Mutations in a minibinder against SpoOM

The target is the SpoOM protein from Myxococcota, or possibly one domain of it.

Target sequence: MGFSDKMRETLGSEGARLQIAEDDDGWAARVAPGGTAQATLHIAGGTKTARVEGVVLRVFVRHRHWADAQGMELTEQQALELEDRNHLMPAWSREQLSQTRVEVEQDIEPGAEQELTVQVLVPEHCDTTTRACTITLHAQADIRGQIDPTITGKLLVN

Starting binder: SESYQFEELLEAMEDIELYLEEGIRVPKALIDRAKRLYKKGSPKIQKILGLYWDDFMAEIKKNNQ

Predicted starting complex, target first:
Amino acid sequence: MGFSDKMRETLGSEGARLQIAEDDDGWAARVAPGGTAQATLHIAGGTKTARVEGVVLRVFVRHRHWADAQGMELTEQQALELEDRNHLMPAWSREQLSQTRVEVEQDIEPGAEQELTVQVLVPEHCDTTTRACTITLHAQADIRGQIDPTITGKLLVN
Amino acid sequence: SESYQFEELLEAMEDIELYLEEGIRVPKALIDRAKRLYKKGSPKIQKILGLYWDDFMAEIKKNNQ
């Protein structure tokens, strides 16, 4: 569990919380490029009644690529042509592939839990046979009167 | 909004964590961005997260030495 995950949990614990339904191995969805994945979200009430306006779902891709010593992205051929391999550095870039909002417009009381099943579009993007891409789902619950709780999950794209 | 500022900080940290997980030097630009976003945070955010933030910065320093 990384530092960002710990911070996310700590701030989310002050009020209503957002989770992705998991089995024993955690949540991951497998989806074909250009297809959809299904996620079940749980919103749990905090210490006082909160208004959930909606949930925003974002799909991100992180591309692992080579960079030169200046941090400039290299094509595979440019990386192969580098004479000094000590100047060949791995790097990542992030891109948002999609964003969807699901309206909820309901109150959630202490001790209550609300379940949402959502569909997530994963636009065709990377050729997974030639590049290393990591695709994640980011969900954010728009909750009045608190810092919005968020959660991330991994998407496995074939 | 405060929610947007917090999420922006978490995203910046997640980008850095990719480098930490593989033991690769974290670029200065990413570090500087995360620092700016943390400094912009509300006193409430900074108070709650300060202990995690200090450990995070220490891990980056150790990784990049």

All structures here are predicted, and every outcome is computed from their interfaces rather than measured.

The first trial changes K to R at position 47, and this binder should bind the target about as avidly as the starting design. Neither side chain makes a lasting contact with the target from this spot in the third helix, and the positive charge is preserved. The starting design remains the incumbent, the best so far and the basis for the next mutation.

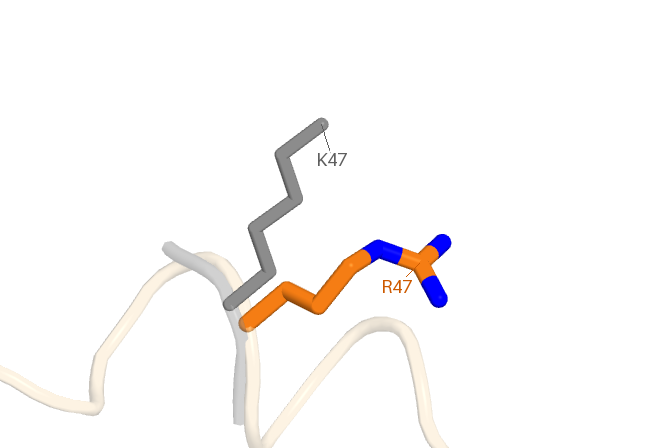
K to R at position 47, with the old side chain gray and the new one orange; target residues, blue in close-ups, are too distant to appear. These views use one predicted model apiece and draw its polar contacts as dashes; some don't hold up in repeat predictions, and the text doesn't count them.

With E to D at position 2, the predicted grip on the target neither tightens nor loosens. Both acids, near the start of the first helix, rest against target I147, so the extra length of glutamate seems unnecessary. The incumbent keeps E2.

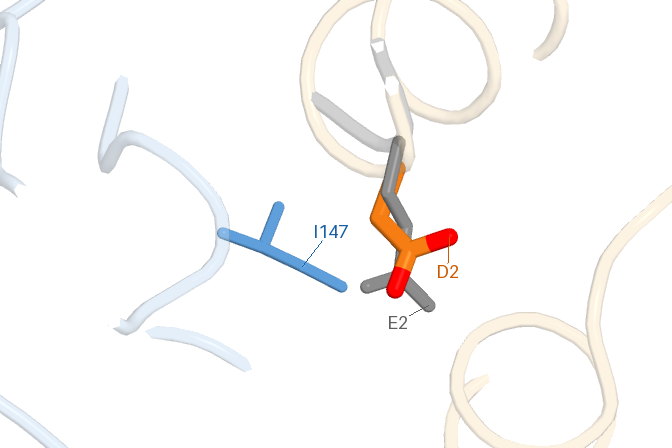
E to D at position 2, beside target I147.

If the binder is given Y to I at position 19, it will likely bind the target worse. In the first helix, Y19 lies against target A91 and W92 and hydrogen-bonds to the W92 backbone. Isoleucine touches target P90 and W92 but has no hydroxyl to make that bond, a plausible cause of the decline. Nearby, binder E22 also loses contact with target W92, and binder I24 with target P90. Y19 stays.

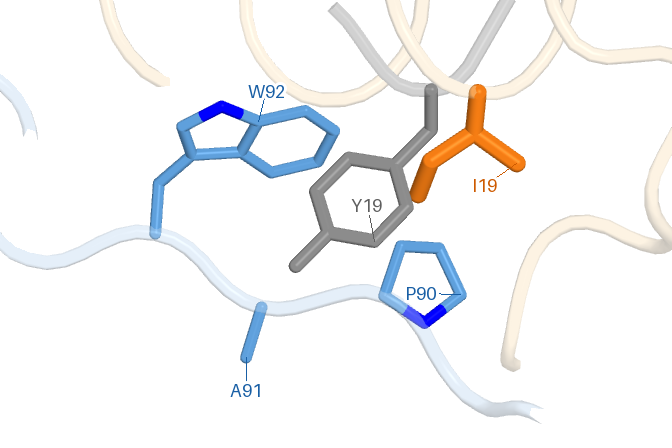
Y to I at position 19, with target P90, A91 and W92.

The computed outcome of I to V at position 24 is a gain in binding. This loop residue meets target P90 and W92 in either form, while binder I48 newly reaches target M7 and binder Y52 reaches target F3. The smaller side chain may let the binder settle more snugly. The V24 variant becomes the incumbent.

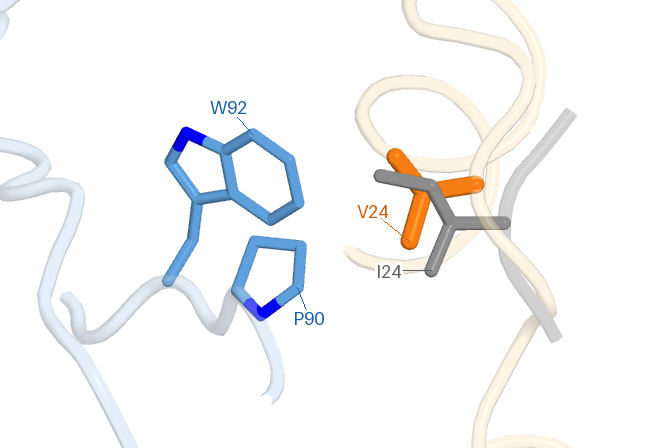
I to V at position 24, with target P90 and W92.

Here K to R at position 47 is examined again, now alongside V24. Predicted binding is essentially unaffected. Lysine has no steady partner on the target, and arginine only grazes target E14, apparently too lightly for the opposite charges to matter. The incumbent retains K47.

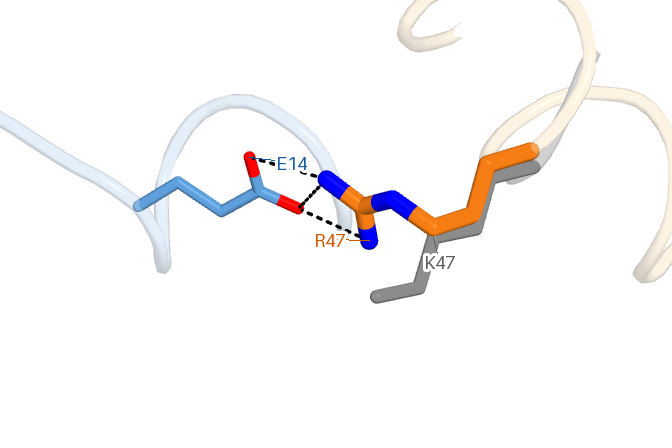
K to R at position 47, near target E14.

The binder with E to A at position 8 should bind more avidly than the incumbent. Neither residue steadily touches the target, and binder I48 loses a contact with target L11, so the contacts do not explain the gain. Alanine favors helical structure and may stabilize the first helix. A8 is carried forward with V24.

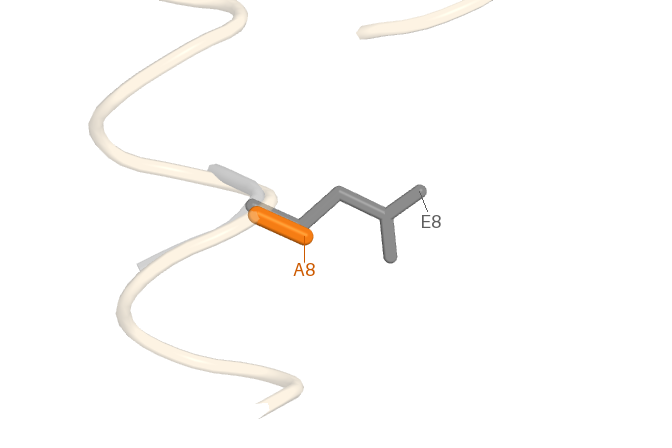
E to A at position 8, with no target residue near enough to draw.

With E to Y at position 7, the modelled grip is about as firm as before. From the first helix, E7 hydrogen-bonds to target H138 and T150 and leans on the histidine, whereas tyrosine merely brushes target R58 and F60. Those hydrogen bonds may bring little net benefit, as often happens when water can satisfy the same groups. E7 remains in place.

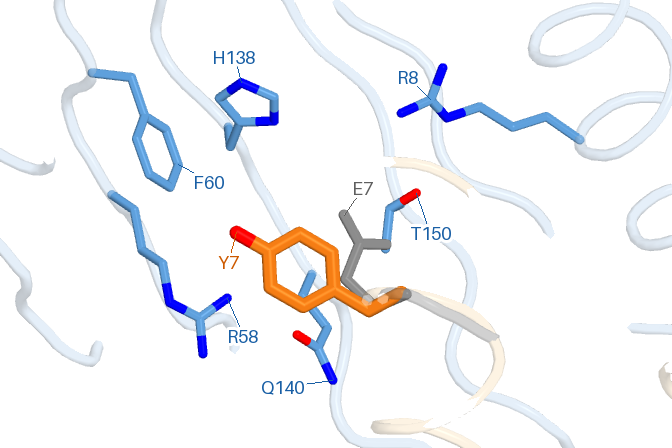
E to Y at position 7, with target residues including R58, F60, H138 and T150.

Given L to F at position 49, the binder will likely bind the target better. Both residues press on target M7 from the third helix, but an aromatic ring offers a broader surface and pairs well with methionine sulfur, which may explain the gain. Binder M13 also picks up target S4, although binder I48 leaves target M7 and binder Y52 loses its hydrogen bond to target T10. F49 joins A8 and V24 in the incumbent.

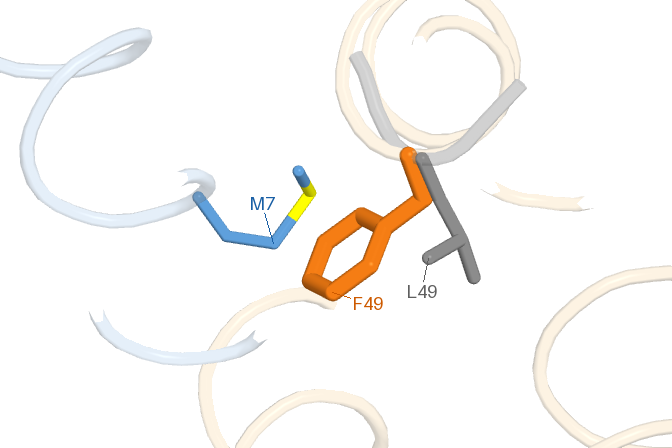
L to F at position 49, beside target M7.

The expected outcome of E to W at position 17 is a large loss of binding. E17, in the first helix, sits against target G2, F3 and S4, hydrogen-bonding to the backbone of F3 and S4 and to the S4 side chain. A carboxylate suits this site, where a target helix begins and backbone NH groups need partners. Tryptophan makes none of these bonds and only skims target F3, which probably accounts for much of the loss. E17 is kept.

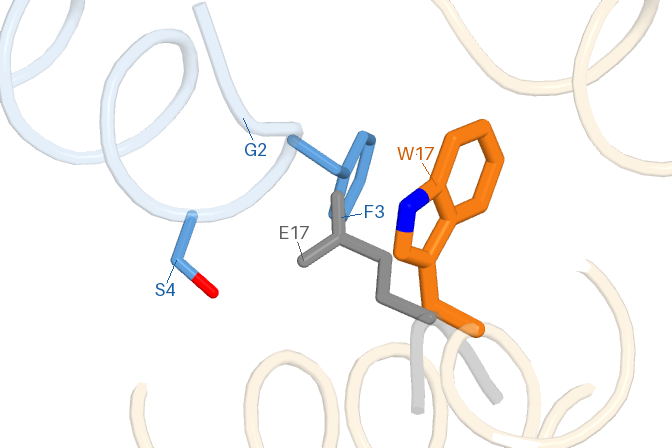
E to W at position 17, with target G2, F3 and S4.

Next, F to M at position 6 is examined, and predicted binding is greatly diminished. F6 projects from the first helix onto a hydrophobic patch formed by target M7, L11 and I147. Methionine keeps L11 and I147 but misses M7, suggesting that a slender, flexible chain cannot cover the patch as the ring does. The incumbent stands.

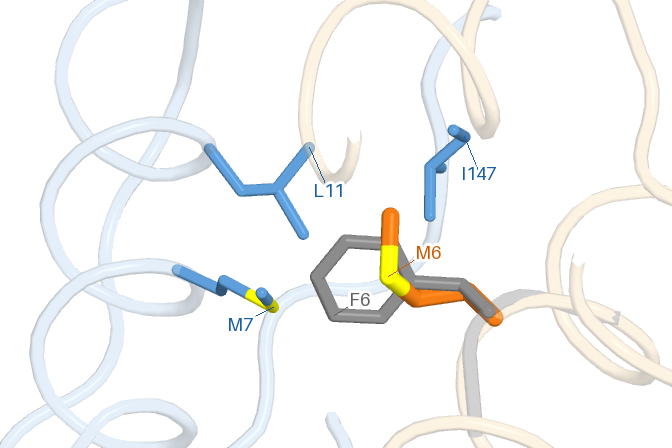
F to M at position 6, with target M7, L11 and I147.

The binder with S to M at position 3 should bind far less avidly than the incumbent. Early in the first helix, S3 touches target D148 and hydrogen-bonds to its backbone. Methionine contacts both D148 and Q140 of the target but forfeits the bond, so a small polar group seems to serve better than added bulk. S3 is retained.

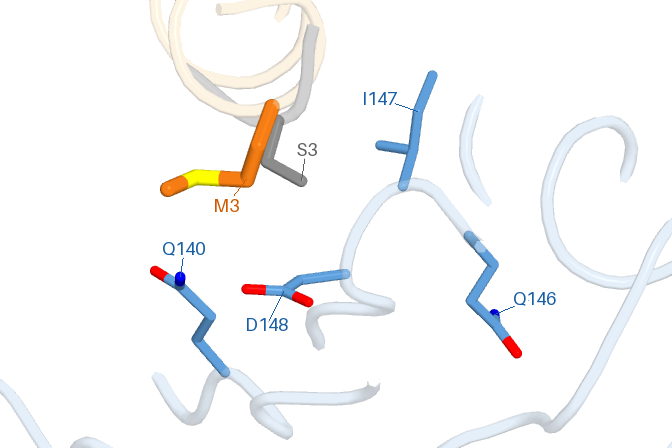
S to M at position 3, with target Q140, Q146, I147 and D148.

With E to L at position 2, the computed grip shows no real tightening or loosening. Leucine lies against target I147 just as glutamate does. Together with the aspartate trial, this suggests that neither charge nor hydrophobicity matters much here. The incumbent is unchanged.

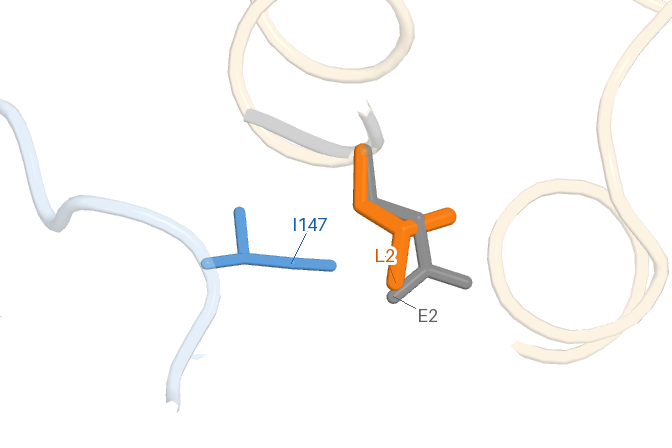
E to L at position 2, beside target I147.

If the binder receives L to W at position 10, it will likely bind much worse. In the middle of the first helix, both residues contact target S4, M7 and R8, so these partners alone do not explain the drop. Binder M13 does lose target S4, hinting that the bulky indole disturbs a close fit between the helices. L10 stays.

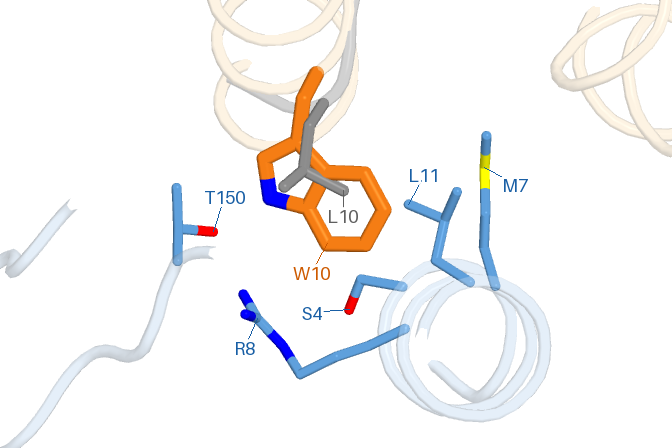
L to W at position 10, with target residues including S4, M7 and R8.

The modelled outcome of E to D at position 11 is no real change in binding. Either acid reaches from the first helix to touch target R94 and form a salt bridge with it, so the shorter side chain appears sufficient. The incumbent keeps E11.

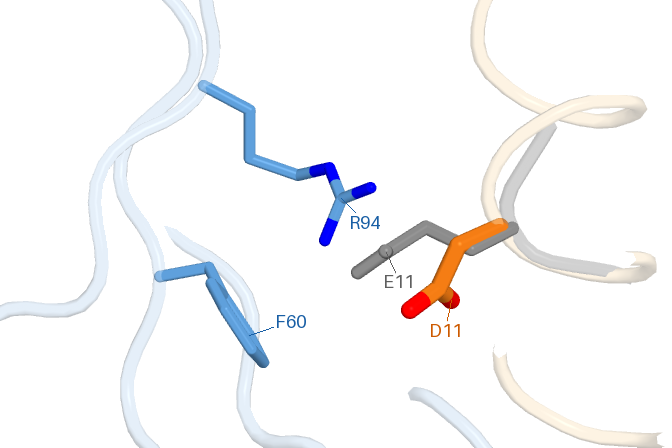
E to D at position 11, with target F60 and R94.

This trial examines E to R at position 17, which is predicted to diminish binding. Arginine rests on target F3 but gives up glutamate's hydrogen bonds to target F3 and S4, and binder E14 loses its salt bridge with target R8. As with tryptophan, the missing carboxylate is the likely cause. The loss is smaller this time, perhaps because the flexible arginine still lies against that phenylalanine. E17 is again retained.

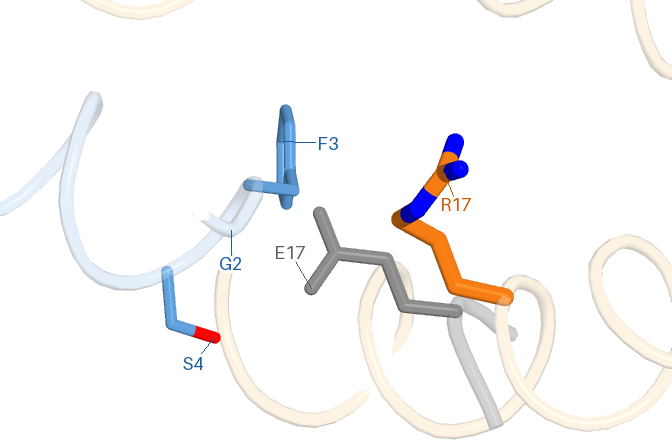
E to R at position 17, with target G2, F3 and S4.

The binder with F to L at position 6 should bind far less avidly than the incumbent. Of target M7, L11 and I147, all touched by phenylalanine, leucine reaches only L11. New salt bridges from binder E7 to target R8 and from binder E14 to target R62 evidently do not compensate. Like methionine, leucine seems too small for the patch, and F6 remains.

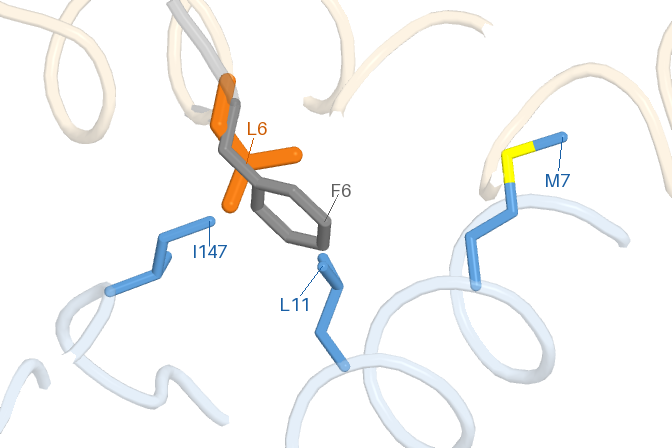
F to L at position 6, with target M7, L11 and I147.

The best design overall combines E to A at position 8, I to V at position 24 and L to F at position 49. It is predicted to bind far better than the starting design, and its interface is modelled with confidence.

Final binder: SESYQFEALLEAMEDIELYLEEGVRVPKALIDRAKRLYKKGSPKIQKIFGLYWDDFMAEIKKNNQ

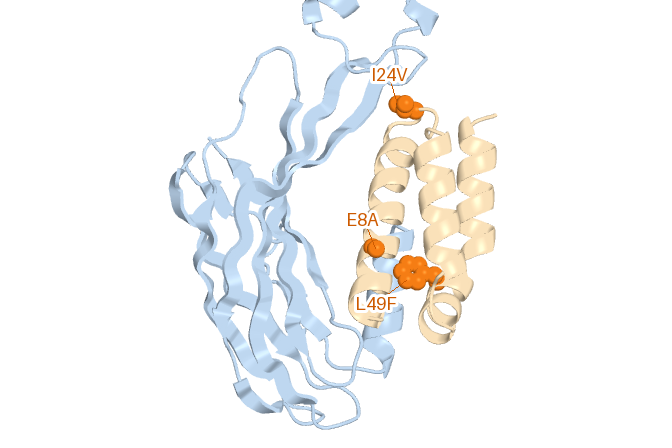
The whole final complex, with the target pale blue, the binder pale orange and the side chains that differ from the start as orange spheres.

The predictions favor a binder that fits closely around the target helix running from F3 to L11. They favor phenylalanine at binder position 6 to span target M7, L11 and I147, leucine over tryptophan at position 10, and phenylalanine over leucine at position 49, against target M7. They also favor side chains that hydrogen-bond to the target backbone: binder S3 to target D148, binder E17 to target F3 and S4, and binder Y19 to target W92. Valine is preferred to isoleucine at binder position 24, beside target P90 and W92, and alanine to glutamate at position 8, despite its lack of a steady target contact.

Binder positions 2, 7, 11 and 47 tolerate the mutations tried, without predicted benefit. The changes to avoid, on these predictions, are trading the ring at position 6 for a smaller hydrophobic chain, crowding position 10, and replacing the backbone-bonding side chains at positions 3, 17 and 19.